Side-chain changes in a minibinder directed at an AHH domain-containing protein

A helical leucine lay at the heart of the site on the target, an AHH domain-containing protein from Pseudomonadales. Around it were aromatic and charged side chains and a loop rich in proline, glycine and nonpolar residues.

Target sequence: MIDPLGLCSSKLNNALGGTTGDHLQAHHVIPEQIWKNHTSFFSAIGLGGDMDKKENGVLMPESEAKAKQMGRMFYHCGSHTKYSEGVDFEVSRISTAYSAGTITDSVARDKIAALQNRNRVLLQAPGVPGITPKRLG

Starting minibinder, 69 residues: SDDDDEYYEKLYELMEKLFELISSGEITEEVKKKLRKIKKKLKKLKKKNPGAPYLLNMIIEFIEEILNL

A model of the two together, with the target as the first chain:
């Protein structure tokens, strides 16, 4: 398994305005592995260069302590296989509909943006005192 | 389909309401009553989309934890 998070996270981190050592981690809303598994689809709908753009990103606390400090429910530390599988399922449904001709490239782009917006909002869920922040799994 | 369009509109509305309720500070019994309504609606949305994303499940569990405070 290639670990592109070091290099790809730097591009995304810059797009999101993050700084080194701020204890935030740039998180691809559609994870890099999922994007790359669907490269032909993203290219076909005009998003071929967009993996590291801010529309596909969110700055996440990198620890439980930072999440508490920021009043955030979720933090990103380590692998997130369950999250990625859910995203892959949704991207695959959109890709299949596009390939079958039941939606246009414009509609597919809208559905990808909606997926990205929804997950960005959910990942930024506020924390609640008395509830331990959750690691994205 | 019109169910798909209604799904996304309702999801965004519920997320906005959820975040407003929990960001207002105090989790009162009145807030919990509203959170139970939101949880029920989120579960209905999840049923309409059986491949519901992992994050929706975590948000439902998060609401359940709030309700147990």
């Amino acid at each position: 398994m290639i670990d592109p998070l070091g290099l790809c996270s730097s591009k995304l981190n810059n797009a999101l305005g993050g700084t080194t050592g701020d204890h935030l981690q740039a998180h691809h809303v559609i994870p890099e592995q999922i994007w790359k598994n669907h490269t032909s689809f993203f290219s076909a709908i005009g998003l071929g260069g967009d993996m590291d753009k801010k529309e596909n990103g969110v700055l996440m606390p990198e620890s439980e302590a930072k999440a508490k400090q920021m009043g955030r429910m979720f933090y990103h530390c380590g692998s997130h296989t369950k999250y990625s599988e859910g995203v892959d399922f949704e991207v695959s449904r959109i890709s299949t509909a596009y390939s079958a001709g039941t939606i246009t490239d414009s509609v597919a782009r809208d559905k990808i943006a909606a997926l990205q917006n929804r997950n960005r909002v959910l990942l930024q869920a506020p924390g609640v005192p008395g509830i331990t922040p959750k690691r994205l799994g | 389909s019109d169910d798909d369009d209604e799904y996304y509109e309702k999801l965004y509305e519920l997320m906005e309401k959820l975040f407003e309720l929990i960001s207002s500070g105090e989790i009162t019994e009145e807030v919990k009553k509203k959170l139970r309504k939101i949880k029920k609606k989120l579960k209905k949305l999840k049923k309409k989309n059986p491949g519901a994303p992992y994050l929706l499940n975590m948000i439902i569990e998060f609401i359940e934890e709030i309700l147990n405070l």

That leucine, target Leu122, was met by Met15 from the binder's first helix and by Leu55 and Ile59 from its third. Binder Phe19, Ile22, Phe62, Ile66 and Leu69 lined the target loop from Ala125 to Ile131, while binder Tyr54 rested against target Lys82 and Tyr83. Throughout, residues numbered up to 69 are the binder's, and all higher numbers are the target's.

All structures and binding outcomes were computed, and none was measured. Each mutant was built on and compared with the best design up to that point, called the working design.

1. The first mutant carried tryptophan in place of Tyr12, a first-helix residue that lay against target Arg118 and hydrogen-bonded to the backbone of Ala114. Predicted binding was about the same, and the mutation was not kept. The tryptophan gave up both contacts and leaned on Val121, so a new nonpolar contact may have offset the loss.

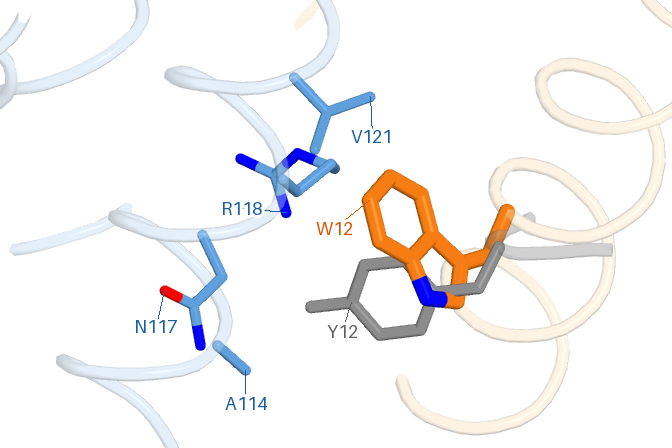
Tryptophan in place of Tyr12, with the old side chain gray, the new one orange, and target Ala114, Arg118 and Val121 blue. Only one of the repeated predictions is pictured each time, with dashes for its possible hydrogen bonds; the text goes by what most predictions agree on, which may be fewer bonds.

2. Methionine was put in place of Leu55, which sat in the third helix among target Tyr83, Asn119, Leu122 and Leu123. By the model, this mutant was about as likely to bind as the working design, which stayed unchanged. Methionine retained only Leu122, suggesting that the leucine's wider contacts brought little net benefit.

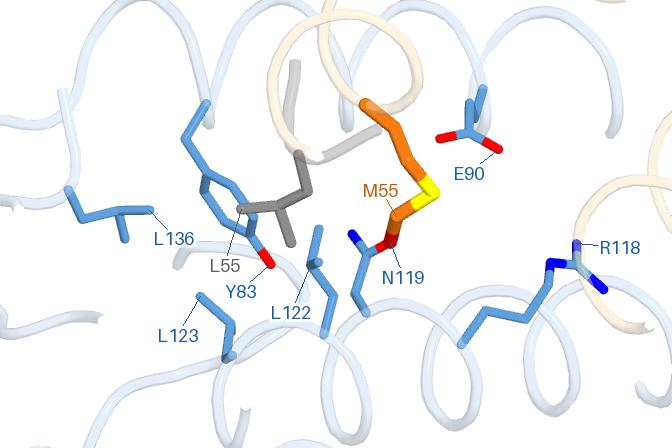
Methionine in place of Leu55, beside target Tyr83, Asn119, Leu122 and Leu123.

3. This mutant combined alanine in place of Met15, which touched target Leu122, with threonine in place of Tyr54. From the third helix, the tyrosine had contacted Lys82, Tyr83 and Gly137, with a hydrogen bond to the Gly137 backbone. The pair was expected neither to help nor to hurt and was set aside. Ala15 only grazed Leu122, while Thr54 lay against Lys82 and hydrogen-bonded to its backbone. Shifts elsewhere may have compensated for the smaller side chains: binder Phe19 reached Leu122, Phe62 reached Lys134, and Met58 exchanged Lys134 for Leu136.

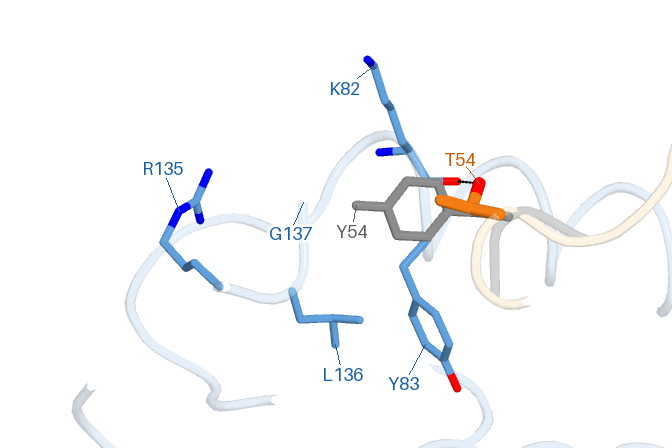
Threonine in place of Tyr54, near target Lys82, Tyr83 and Gly137.

4. Tryptophan in place of Tyr54 enlarged the ring that faced target Lys82, Tyr83 and Gly137. The result was a comparable predicted binder, so tyrosine remained. The indole kept those neighbours and added Phe74 and Leu136 but lacked the hydrogen bond to Gly137, plausibly an even trade of polar bonding for buried surface.

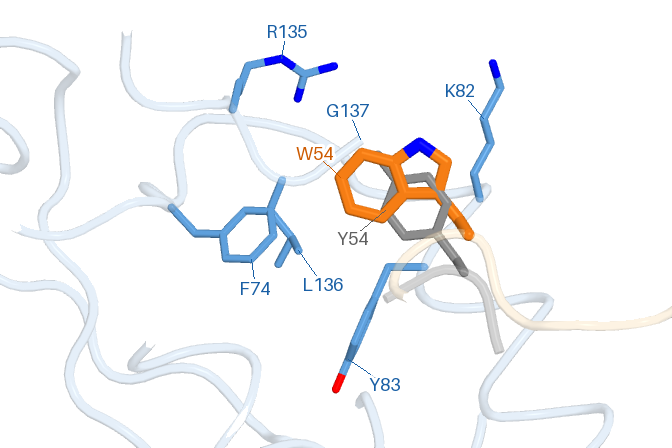
Tryptophan in place of Tyr54, among target Phe74, Lys82, Tyr83, Leu136 and Gly137.

5. Isoleucine was tried in place of Leu55, the neighbour of target Tyr83, Asn119, Leu122 and Leu123. The mutation was predicted to leave binding much as it was and was not adopted. Only the Asn119 contact disappeared, consistent with an equally large nonpolar side chain doing similar work despite its different branching.

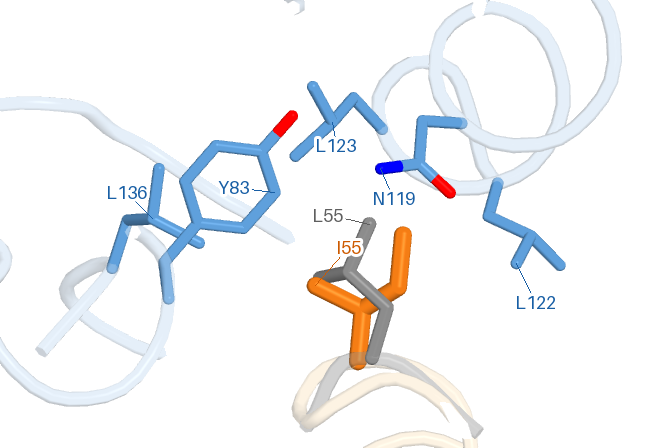
Isoleucine in place of Leu55, with target Tyr83, Asn119, Leu122 and Leu123.

6. The first helix received aspartate in place of Met15, which touched target Leu122, and valine in place of Ile22, which touched Pro126 and Val128. Together they made little difference to predicted binding, and neither was retained. Asp15 stayed against Leu122 and formed a salt bridge with Arg118, while the shorter Val22 reached only Val128. Elsewhere, binder Asp5 paired with Lys111 and Phe19 met Leu122, but Ile59 left Phe74. The new charge pairs may have balanced the reduced nonpolar surface.

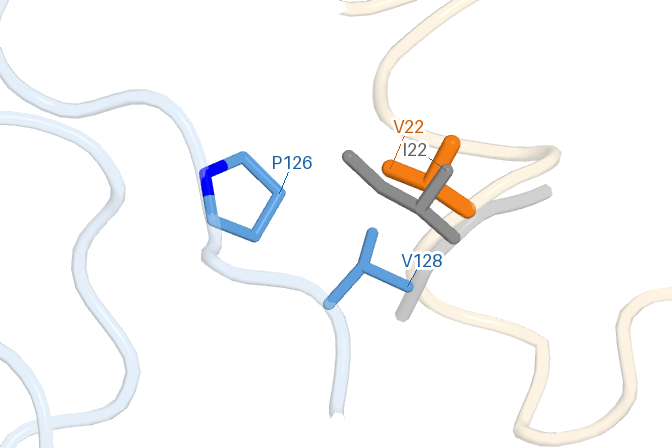
Valine in place of Ile22, beside target Pro126 and Val128.

7. Histidine was introduced in place of Tyr54, which lay along target Lys82 and Tyr83 and bonded to the Gly137 backbone. The model found binding about equally likely, and the working design stood. The smaller ring held Lys82 and Tyr83 but not Gly137, while binder Asp5 gained a salt bridge to Lys111 and Met58 touched Leu136. The bond to Gly137 therefore appeared dispensable in this setting.

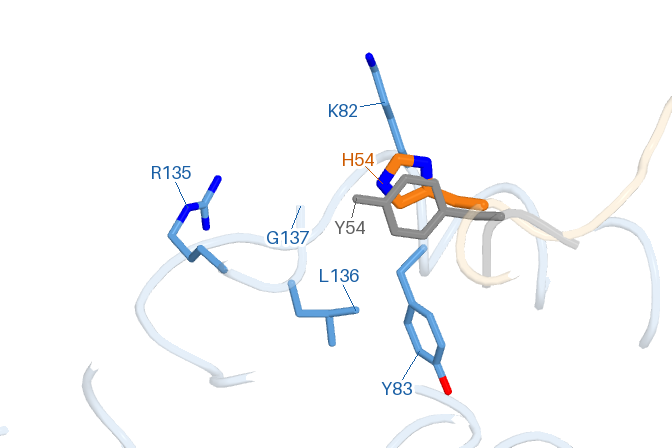
Histidine in place of Tyr54, near target Lys82, Tyr83 and Gly137.

8. This mutant had aspartate in place of Ser24 and proline in place of Ala52, both at loop positions with no lasting contact with the target. The pair was predicted to strengthen binding, and the mutant became the working design. Asp24 still made no consistent contact, but Pro52 settled on the target helix at Glu85, Gly86 and Phe89. Binder Asp5 formed a salt bridge with Lys111, Tyr8 met Glu90 and Phe19 met Leu122, whereas Leu11 left Arg118 and Leu55 left Asn119 and Leu123. Proline may have stiffened the loop while fitting the shallow surface over Gly86, although neither mutation was tested alone and the credit could not be assigned.

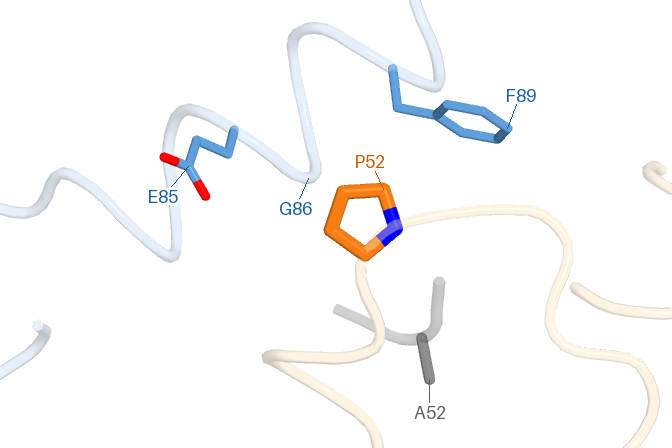
Proline in place of Ala52, near target Glu85, Gly86 and Phe89, with the earlier binder superimposed on the new pose.

9. Tyrosine was put in place of Gly51, a loop residue that only brushed target Phe89. Predicted binding hardly moved, and glycine was kept. The new ring lay against Phe89 and binder Leu55 regained Leu123, but Pro52 lost Gly86 and Phe89, and Tyr8 lost Glu90. The tyrosine seemed to take over a contact from its neighbour without improving the whole.

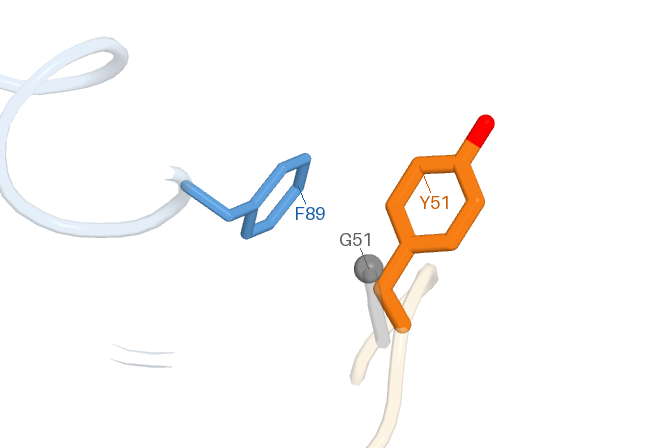
Tyrosine in place of Gly51, beside target Phe89.

10. Lysine in place of Tyr8 was combined with tryptophan in place of Tyr54. Tyr8, in the first helix, had touched target Glu90 and Arg118, and Tyr54 had engaged Lys82, Tyr83 and Gly137. This mutant was a poorer predicted binder and was dropped. Lys8 formed a salt bridge with Glu90 but left Arg118, and Trp54 touched only Lys82 and Gly86. Binder Pro52 also lost Gly86, and Leu55 lost Tyr83. Tryptophan had been tolerated in mutant 4, which cast suspicion on the loss of the Tyr8 ring, but it sat differently here, so either mutation could have contributed.

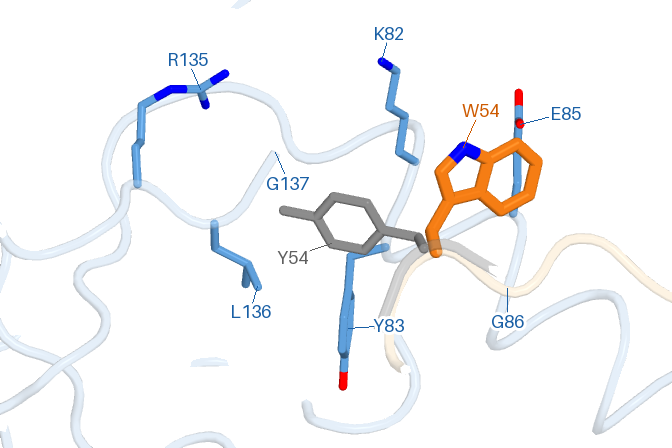
Tryptophan in place of Tyr54, with target Lys82, Tyr83, Gly86 and Gly137.

11. Valine was tried in place of Leu55, which by then contacted target Tyr83 and Leu122. The mutation was expected to help and joined the working design. Val55 touched only Leu122, and binder Met58 moved from Lys134 onto Leu122 as Ile59 withdrew from it. The shorter side chain may have let the third helix seat more comfortably around that leucine. This would fit the lack of gain from the larger methionine and isoleucine, though both were tested before the loop mutations of mutant 8.

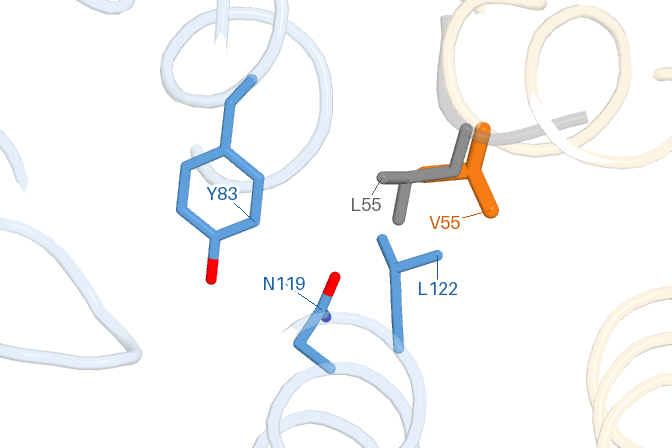
Valine in place of Leu55, near target Tyr83, Asn119 and Leu122.

12. Glutamate in place of Asp4 lengthened an acidic side chain that rested on target Arg93 near the start of the first helix. The mutant was about as likely to bind, by the model, and was not taken forward. Glu4 kept the contact and added a salt bridge to Arg93. Such a pair at the rim of an interface competes with water, which may explain the lack of benefit.

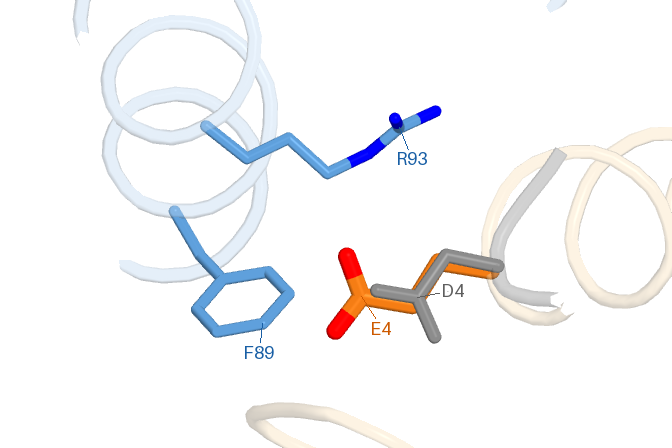
Glutamate in place of Asp4, with target Phe89 and Arg93.

13. The third helix received tryptophan in place of Tyr54, the partner of target Lys82, Tyr83 and Gly137, and glutamate in place of Met58, which lay on Phe74 and Leu122. No clear change in binding was predicted, and neither mutation was kept. Trp54 lost Gly137 but spread across Phe74, Lys82, Tyr83, Leu122 and Leu136, while Glu58 made only glancing contact with Met73, Phe74 and Lys134. The indole may have covered the nonpolar patch that methionine vacated.

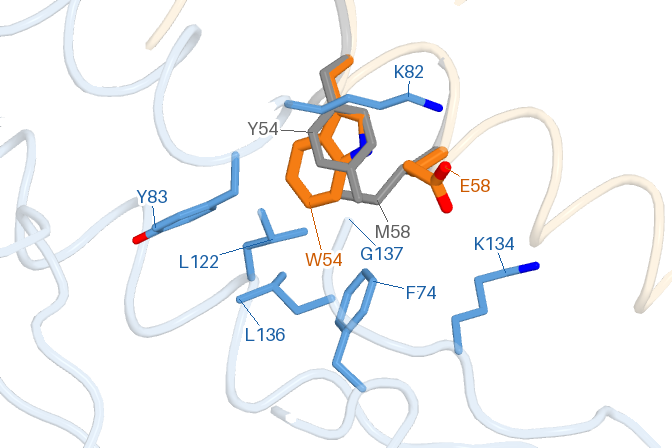
Tryptophan in place of Tyr54 and glutamate in place of Met58, among target Phe74, Lys82, Tyr83, Leu122 and Lys134.

14. Glutamine was put in place of Pro53, a loop residue just ahead of the third helix that had no persistent target contact. The mutation was predicted to weaken binding greatly and was rejected. Gln53 likewise found no stable partner, while binder Pro50 lost target Phe89 and Asp4 lost Arg93. Direct contacts at position 53 could not explain the result. The proline probably restrained the backbone in a shape that positioned other residues.

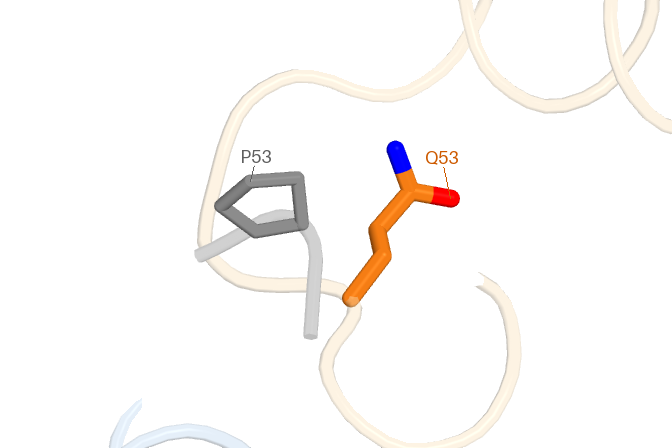
Glutamine in place of Pro53, with no target residue near enough to be shown.

15. Alanine in place of Gly51 added a methyl group where the loop skimmed target Phe89. By the model, this mutant was less likely to bind, so glycine stayed. Ala51 contacted Phe89, but binder Pro50 lost that ring, Pro52 lost Gly86 and Asp4 lost Arg93. Since tyrosine had been tolerated here in an earlier working design, glycine did not seem strictly required. Both side chains may have displaced neighbouring contacts, with only the large ring offering enough in return.

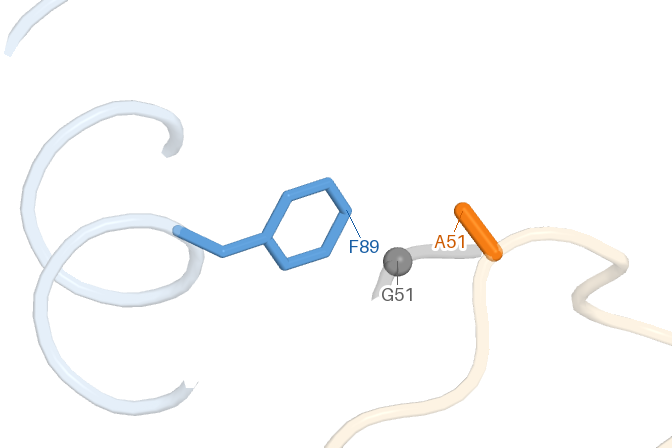
Alanine in place of Gly51, beside target Phe89.

16. Isoleucine was introduced in place of Glu65, which lay against target Ile131 and formed a salt bridge with Lys134 from late in the third helix. The mutant was a far poorer predicted binder and was discarded. Ile65 kept Ile131 but could not pair with the lysine, and binder Pro52 and Leu69 lost Gly86 and Gly130, respectively. Binder Glu61 took up a salt bridge with Lys134 without rescuing the design, suggesting that the placement of the acidic group mattered.

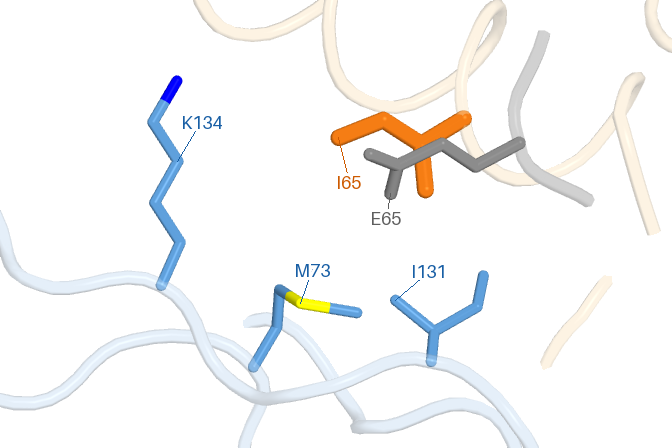
Isoleucine in place of Glu65, near target Met73, Ile131 and Lys134.

17. Lysine was tried in place of Ser23, which ended the first helix and had no regular contact with the target. It was expected to have little effect, and serine was retained. Lys23 scarcely reached target Pro126, and binder Ile59 regained Leu122. The lysine found no acidic partner on the target and probably remained mostly in solvent.

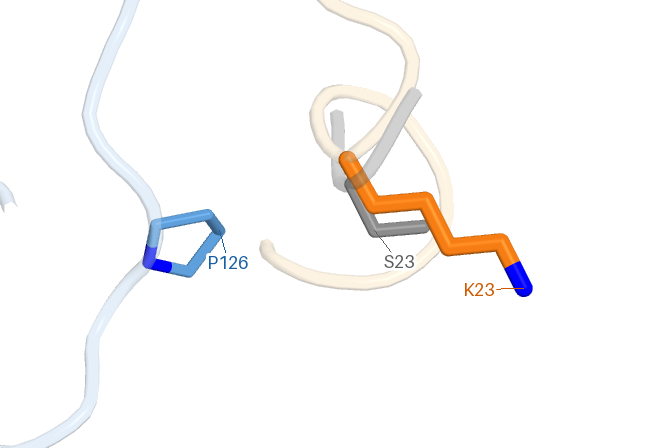
Lysine in place of Ser23, near target Pro126.

The best design overall was mutant 11, which carried aspartate in place of Ser24, proline in place of Ala52 and valine in place of Leu55. It was a far better predicted binder than the starting design, and its interface was modelled with confidence.

Final sequence: SDDDDEYYEKLYELMEKLFELISDGEITEEVKKKLRKIKKKLKKLKKKNPGPPYVLNMIIEFIEEILNL

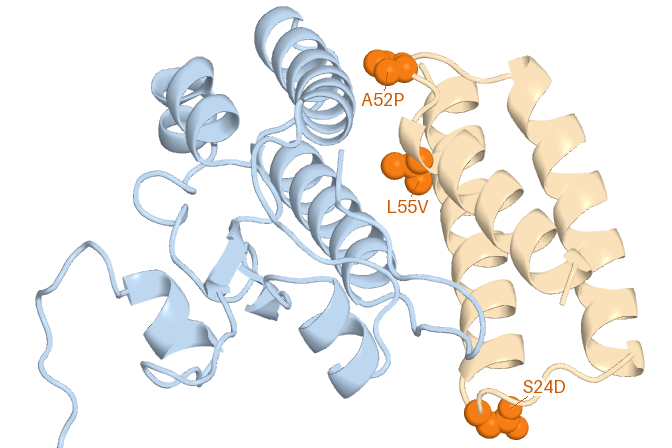
The whole final complex, with the target pale blue, the binder pale orange and the side chains that differ from the start as orange spheres.

The predictions favored a nonpolar centre around target Leu122, supplied by binder Met15, Phe19, Met58 and a small branched valine at position 55. Alongside it, binder Phe19, Ile22, Ile27, Phe62, Ile66 and Leu69 covered the target loop from Ala125 to Ile131, and the rings of Tyr8 and Tyr12 lay against Arg118. Position 54, facing target Lys82 and Tyr83, accepted several side chains, though none improved on tyrosine. Met15 and Met58 could each be replaced without clear cost in double mutants.

At the edges, the predictions favored a Pro50-Gly51-Pro52-Pro53 loop against target Gly86 and Phe89, and glutamate at position 65 opposite Lys134. Binder Asp4 and Asp5 faced Arg93 and Lys111, though an added salt bridge to Arg93 brought no gain. The changes to avoid, by the model, were above all glutamine at position 53 and isoleucine at 65, followed by alanine at 51 and lysine at 8 combined with tryptophan at 54. Larger side chains alone did not improve predicted binding, which appeared to depend more on a compact fit at Leu122, a well-shaped loop and a well-placed negative charge.